User: A phenylalanine sits on a helix at the binding site of my target, an Lrp/AsnC family transcriptional regulator from the TACK group.

Target: MLEAFIAVSVRPSSTTDLKRSFSANEKIKEVFYVTGEFDFLMKVEAANTFELAKIIEGLRSQEGVENTVTFIVLEKLK

Starting antibody Fv: VH: QVQLQESGPGLVKPSQTLSLTCSFSGFSLSTSNYMFGWIRQPSGKGLEWLAHIFGKRFINYNPSLKSRLTISKDTSKNQVSLKITSVTAADTAVYFCARSTEEVPGFDSWGQGTLVTVSS VL: DIQMTQSTSSLSASVGDRVTITCRASQSLLDELNWYQQKPGKAVKLLIYWASDLHSGVPSRFSGSGSGTDYTLTISSLQQEDFATYFCQQYLIFQFTFGQGTKLEIK

Folding the sequences together gives this model.
Amino acid sequence: MLEAFIAVSVRPSSTTDLKRSFSANEKIKEVFYVTGEFDFLMKVEAANTFELAKIIEGLRSQEGVENTVTFIVLEKLK
Amino acid sequence: QVQLQESGPGLVKPSQTLSLTCSFSGFSLSTSNYMFGWIRQPSGKGLEWLAHIFGKRFINYNPSLKSRLTISKDTSKNQVSLKITSVTAADTAVYFCARSTEEVPGFDSWGQGTLVTVSS
Amino acid sequence: DIQMTQSTSSLSASVGDRVTITCRASQSLLDELNWYQQKPGKAVKLLIYWASDLHSGVPSRFSGSGSGTDYTLTISSLQQEDFATYFCQQYLIFQFTFGQGTKLEIK
């Protein structure tokens, strides 16, 4: 089981709709509306990196999603 | 029957742009959840991954070549393309396209490759 | 970036031999590693994915093993058609990398 964090930037006019969509998405384990360079930070789990690519493609295909950056967890230290 | 066929110019002059096309038969790009990649092999050397595209907007490039590479998909022509700008002799290689399916995390279908020579 | 090393570039063997090809990663791969076979004039074939899973249609004499940074492809009884070049490839990160290849030649 692979863990990853995904930072997502969105078009401001899409924020409310995307909050709803991300909250309802069962592939997303945790999602936070955050300050800084990105609008959302989320945690996902996948069987492997190929399945993770499908999750990212799905996110990028949503209306209003502008960019994603993925951080694959190699080791959980705490 | 799934088949991949590379098409390229054969010969390209230094500093020009190399354009490669992969044509598919036996499936449709518009309905597929496949990853498509480009890999090259200089004569007598190993395989070097260049780029892949998954779906519409998930694209990755080899970091050492990223500024020169563009991968694109044309669903109406059932083709995936690669462009390499500012070519040099180091870009002389056999170029392969390949596909990974939803069920198998690996390139399980490859074209036969096309030789591209960069000569002055 | 993850570097893949196949320390043996060429290996000589006879039909019937047990052959082992090794691959080392610069960091742990969580078993996200493939093995490929390349012969001149033929399409590259996927042999093994996820370190040890045999791809459909690949003979059972091929097997993959290992974990962490060290992975092995084994051919239990070498056949004439197995003389080829073998590559490992990591897919843990989206920037894929191949090992340099190991050419298996007739002794």

Advisor: Every structure and binding effect I describe is computed rather than measured. HC and LC mark the antibody's heavy and light chains, each numbered sequentially, and unprefixed residues are the target's. The baseline is the best design so far.

User: Does F to W at HC position 58, with F to I at LC position 94, reduce binding?

Advisor: Yes, predicted binding drops sharply. In the baseline, HC F58 rests against A53, I56 and E57, and LC F94 against T49, L52, A53 and I56. The variant cannot be placed reliably, and neither mutation can be blamed alone.

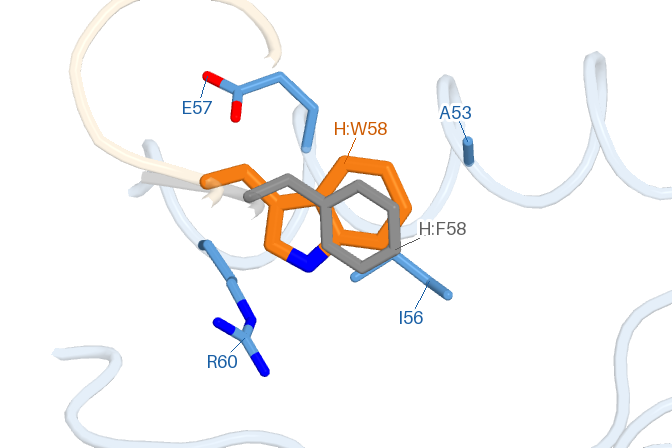
F to W at HC position 58, overlaid on the baseline pose, with the old side chain gray, the new orange, and target A53, I56, E57 and R60 blue. Dashes in these pictures mark polar contacts in a single prediction; the text goes by what most predictions agree on, which may be fewer bonds.

User: Could N to I at HC position 33 boost affinity?

Advisor: No, predicted binding stays about level, so the baseline stands. A glancing contact with F50 gives way to equally faint ones with K54 and E57.

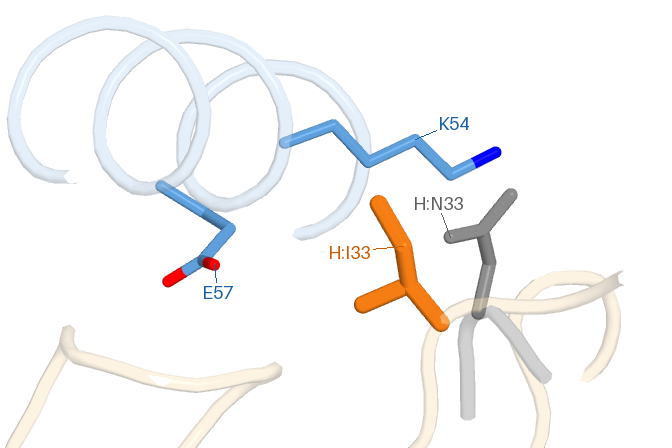
N to I at HC position 33, beside K54 and E57.

User: I need at least baseline binding. Does R to E at HC position 57, with E to W at HC position 102, clear that bar?

Advisor: Yes, it roughly matches the baseline in prediction, without replacing it. HC E57 keeps its backbone hydrogen bonds to target E57 and R60, which may explain why the charge reversal is tolerated. The tryptophan touches F50 as well as K54, for no net gain.

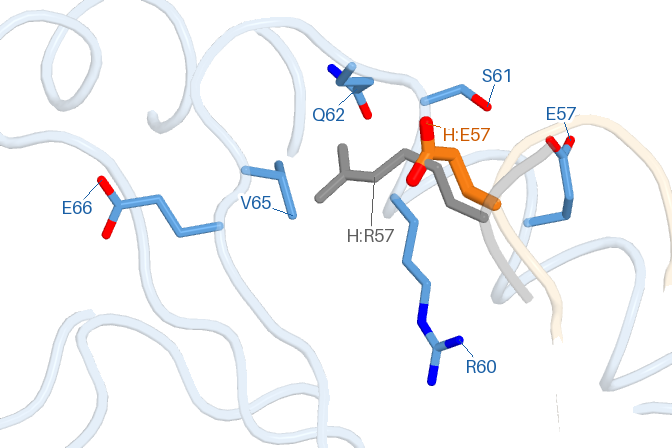
R to E at HC position 57, near target E57, R60 and S61.

User: Does K to S at HC position 56, with E to D at HC position 102, reduce binding?

Advisor: No, predicted binding increases, and both mutations carry forward. The serine keeps a backbone hydrogen bond to E57 and adds one through its hydroxyl. HC position 102 goes from leaning on K54 to bonding it through the backbone, and other residues close around F50. Either mutation could be responsible.

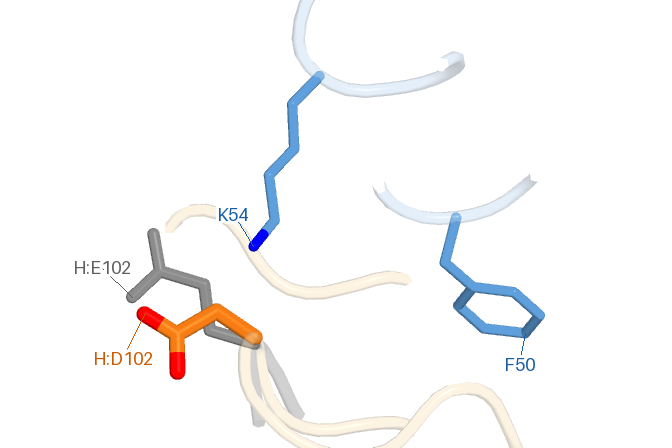
E to D at HC position 102, beside F50 and K54.

User: Could P to N at HC position 105, with Y to V at LC position 91, boost affinity?

Advisor: Yes, stronger binding is predicted, making this the baseline. Asparagine keeps proline's contact with F50 and adds a hydrogen bond to T49. Valine gives up tyrosine's contact with F50 but retains the backbone bond to T49. The added polar bond plausibly helps, though it is not isolated.

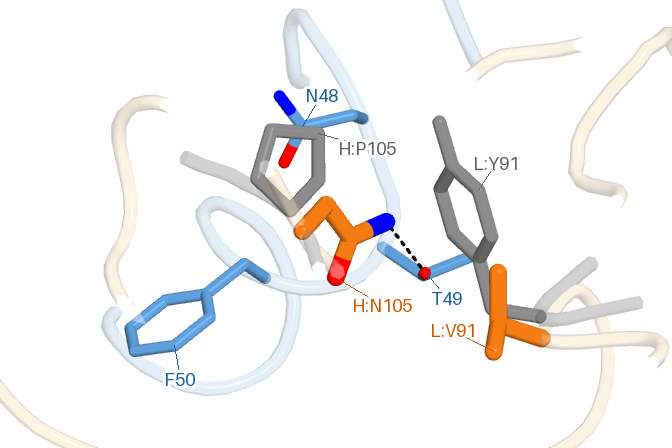
P to N at HC position 105 and Y to V at LC position 91, around N48, T49 and F50.

User: Does N to T at HC position 105, with F to I at LC position 94, at least match the baseline?

Advisor: No, it is predicted to fall far short. HC N105 and LC F94 both contact T49 in the baseline, and with both replaced no dependable binding arrangement emerges.

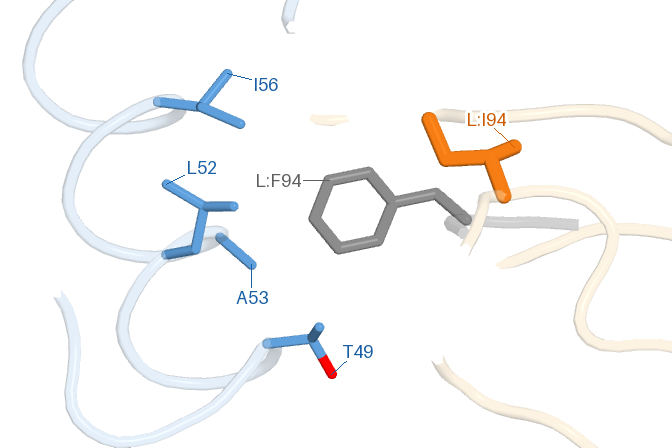
F to I at LC position 94, overlaid on the baseline pose beside T49, L52, A53 and I56.

User: Does D to N at LC position 31, with F to L at LC position 94, reduce binding?

Advisor: Yes, modelled binding weakens. LC position 31 has no lasting contact either way. Leucine only grazes I56, whereas phenylalanine spans the patch from T49 to I56, suggesting that lost packing is the cost.

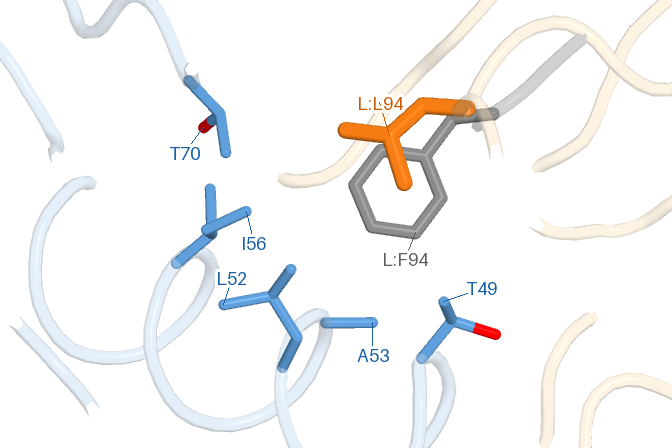
F to L at LC position 94, near T49, L52, A53 and I56.

User: Could T to Y at HC position 101, with Q to Y at LC position 27, boost affinity?

Advisor: No, expected binding falls steeply. HC T101 only brushes F50, and LC Q27 only brushes L74, yet the variant has no trustworthy placement. Those contacts do not explain the loss.

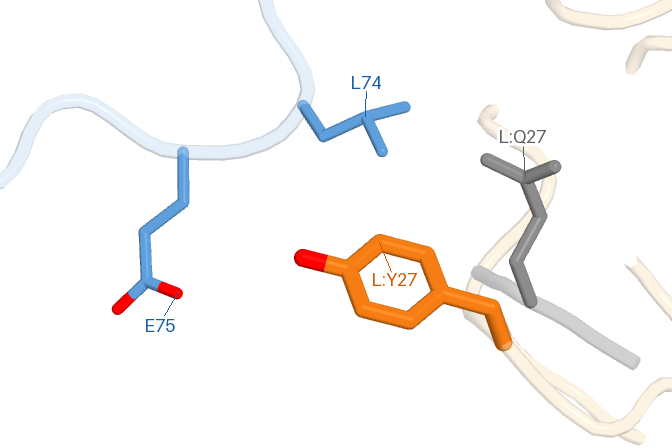
Q to Y at LC position 27, beside L74 and E75.

User: Does F to S at LC position 94 keep binding at least at baseline?

Advisor: No, the prediction falls far below it, with no reliable docking. This lone mutation shows that the phenylalanine matters, probably because small, polar serine cannot cover L52, A53 and I56.

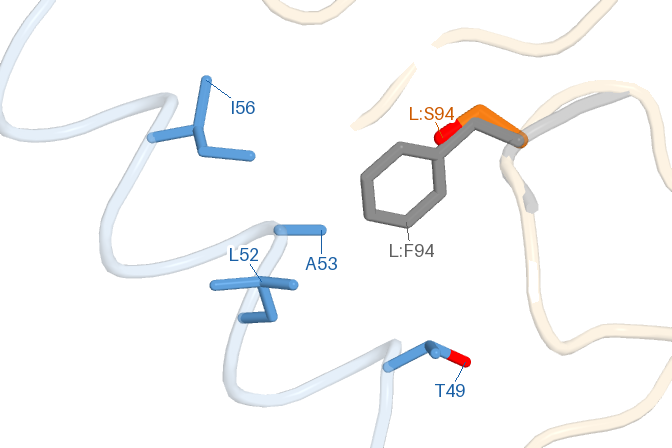
F to S at LC position 94, overlaid on the baseline pose beside T49, L52, A53 and I56.

User: Does F to L at LC position 94 reduce binding on its own?

Advisor: Yes, predicted binding falls greatly. Leucine again just skims I56, so hydrophobicity seems insufficient without the ring's reach. The contacts do not explain why the loss is milder alongside LC N31.

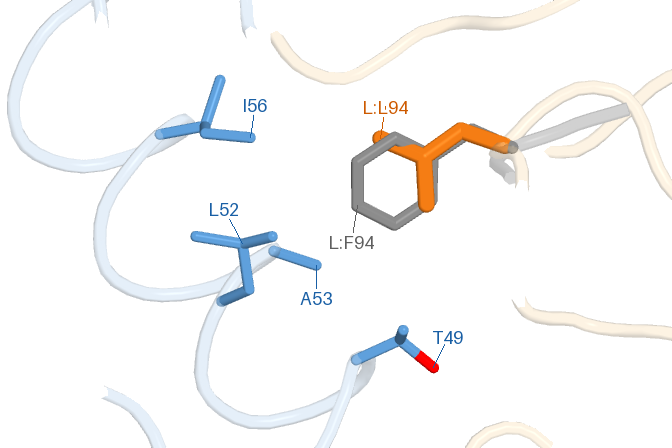
F to L at LC position 94, facing T49, L52, A53 and I56.

User: Could D to F at HC position 102, with W to F at LC position 50, boost affinity?

Advisor: No, much weaker binding is predicted. In the current baseline, HC D102 forms a salt bridge with K54. Phenylalanine still touches F50 and K54 but cannot pair charges. LC position 50 also loses N48, and HC N105 loses its bond to T49, so several losses may contribute.

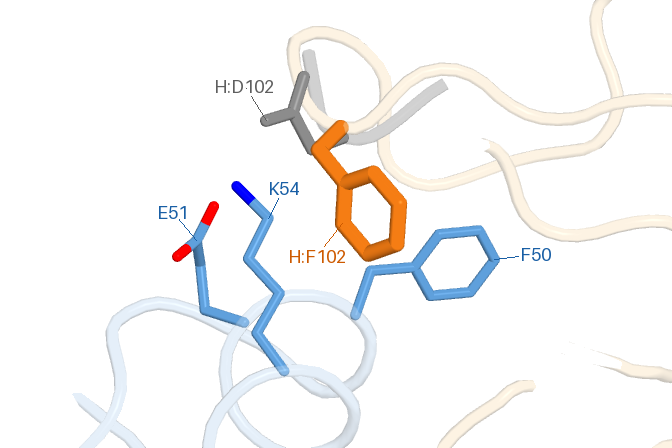
D to F at HC position 102, beside F50, E51 and K54.

User: Does R to G at HC position 57, with D to E at HC position 102, measure up to the baseline?

Advisor: No, it falls far short in prediction. Glutamate preserves the K54 salt bridge, but glycine loses arginine's hold on R60, and neighboring contacts with E57 slip. That makes glycine the likelier cause.

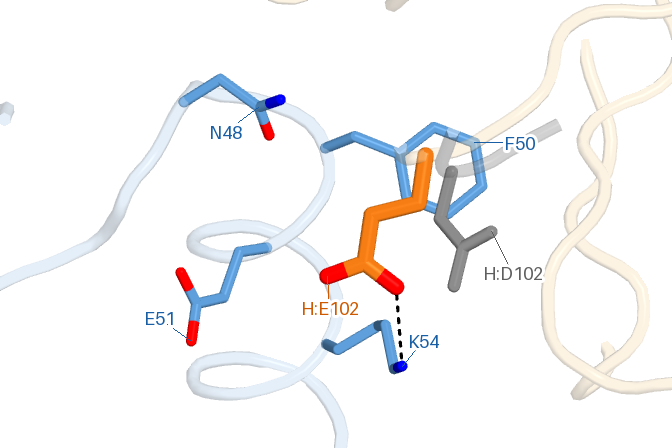
D to E at HC position 102, among N48, F50, E51 and K54.

User: Does G to A at HC position 106 reduce binding?

Advisor: No, computed binding improves, and alanine joins the baseline. Neither residue steadily touches the target, although HC F58 gains contact with R60. Alanine may help indirectly by stiffening its loop.

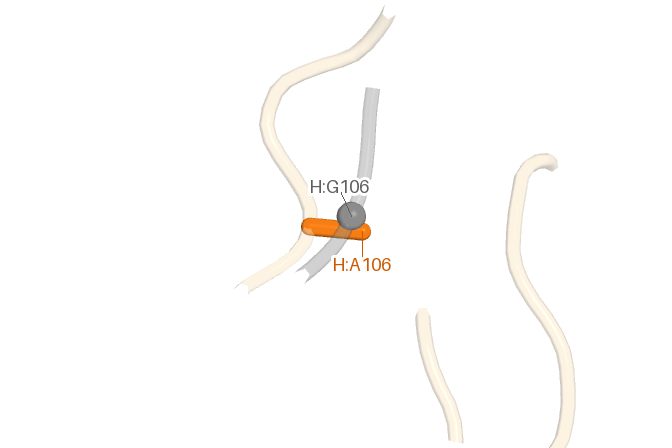
G to A at HC position 106, with no target residue close enough to draw.

User: Could F to M at HC position 54, with W to M at LC position 50, boost affinity?

Advisor: Yes, a gain is predicted, and both are kept. HC M54 retains the contacts with F50, A53 and K54 but drops E57. LC M50 lies against N48 as tryptophan does, and LC E32 joins it there. Flexible methionines may fit better than rigid rings, though their contributions are not separated.

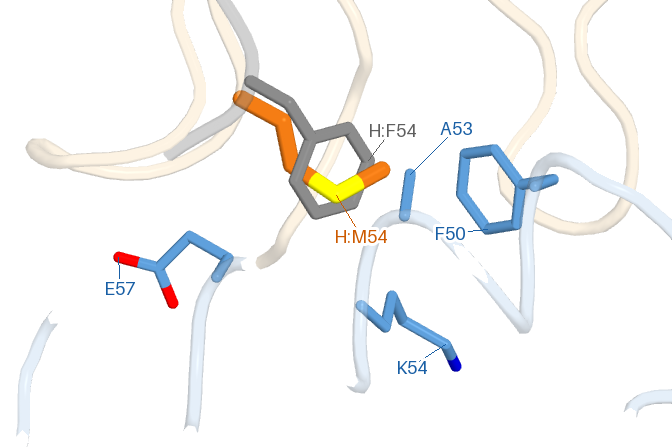
F to M at HC position 54, beside F50, A53, K54 and E57.

User: Is M to F at HC position 54, with R to G at HC position 57, at least as good as the baseline?

Advisor: No, predicted binding is weaker. Phenylalanine trades K54 for E57, while glycine loses R60 and S61. Both variants with this glycine lose ground, suggesting that the position needs a side chain.

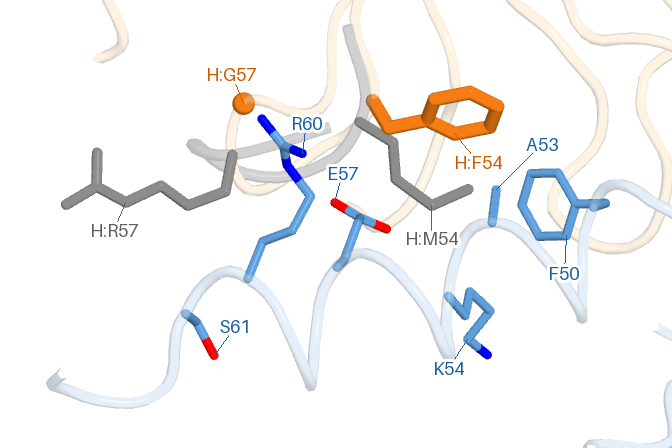
M to F at HC position 54 and R to G at HC position 57, near F50, K54, E57 and R60.

User: Does M to Q at HC position 54, with N to L at HC position 105, reduce binding?

Advisor: Yes, the predicted loss is large. Glutamine keeps A53 but loses F50 and K54, while leucine touches T49 and F50 without asparagine's hydrogen bonds. Polarity seems misplaced at both positions.

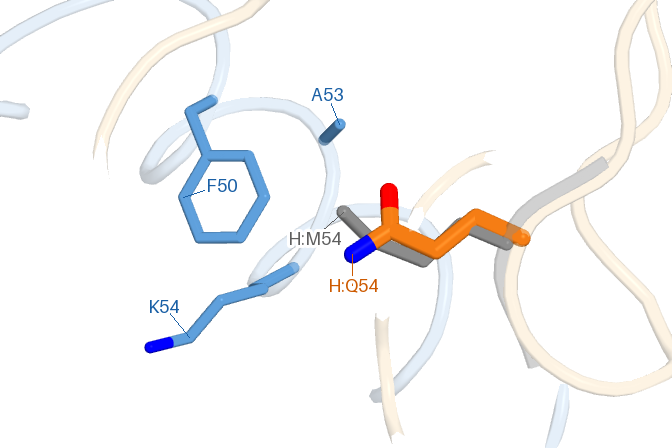
M to Q at HC position 54, beside F50, A53 and K54.

User: Which design comes out best?

Advisor: The one carrying HC M54, S56, D102, N105 and A106 with LC M50 and V91, which is predicted to bind far better than the start.

Its sequence: VH: QVQLQESGPGLVKPSQTLSLTCSFSGFSLSTSNYMFGWIRQPSGKGLEWLAHIMGSRFINYNPSLKSRLTISKDTSKNQVSLKITSVTAADTAVYFCARSTDEVNAFDSWGQGTLVTVSS VL: DIQMTQSTSSLSASVGDRVTITCRASQSLLDELNWYQQKPGKAVKLLIYMASDLHSGVPSRFSGSGSGTDYTLTISSLQQEDFATYFCQQVLIFQFTFGQGTKLEIK

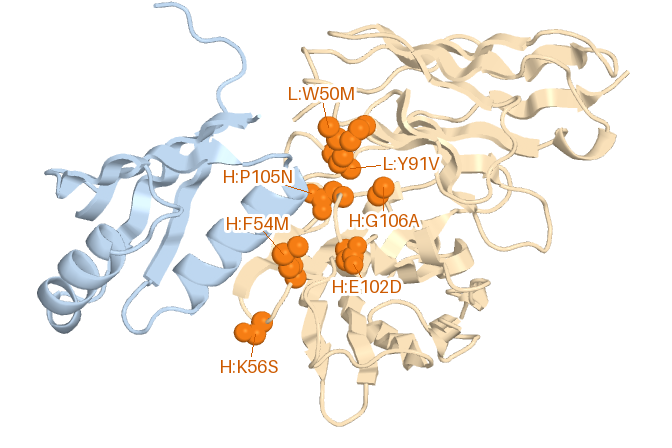
The final complex, with the target pale blue, the binder pale orange and the mutated side chains as orange spheres.

User: What does this target want from a binder?

Advisor: The predictions most clearly favor phenylalanine at LC position 94, covering T49, L52, A53 and I56. They also favor hydrogen bonds to T49 from HC N105, LC E32 and the LC V91 backbone, nonpolar packing along the helix from HC M54 and HC F58, and a long side chain at HC position 57 against R60. Alanine helps at HC position 106, while HC S56, HC D102 and LC M50, like the other retained mutations, have support only as parts of pairs.

They disfavor shrinking LC F94 and, less certainly, glycine at HC position 57, losing the acid at HC position 102 or the amide at HC position 105, and paired tyrosines at HC position 101 and LC position 27.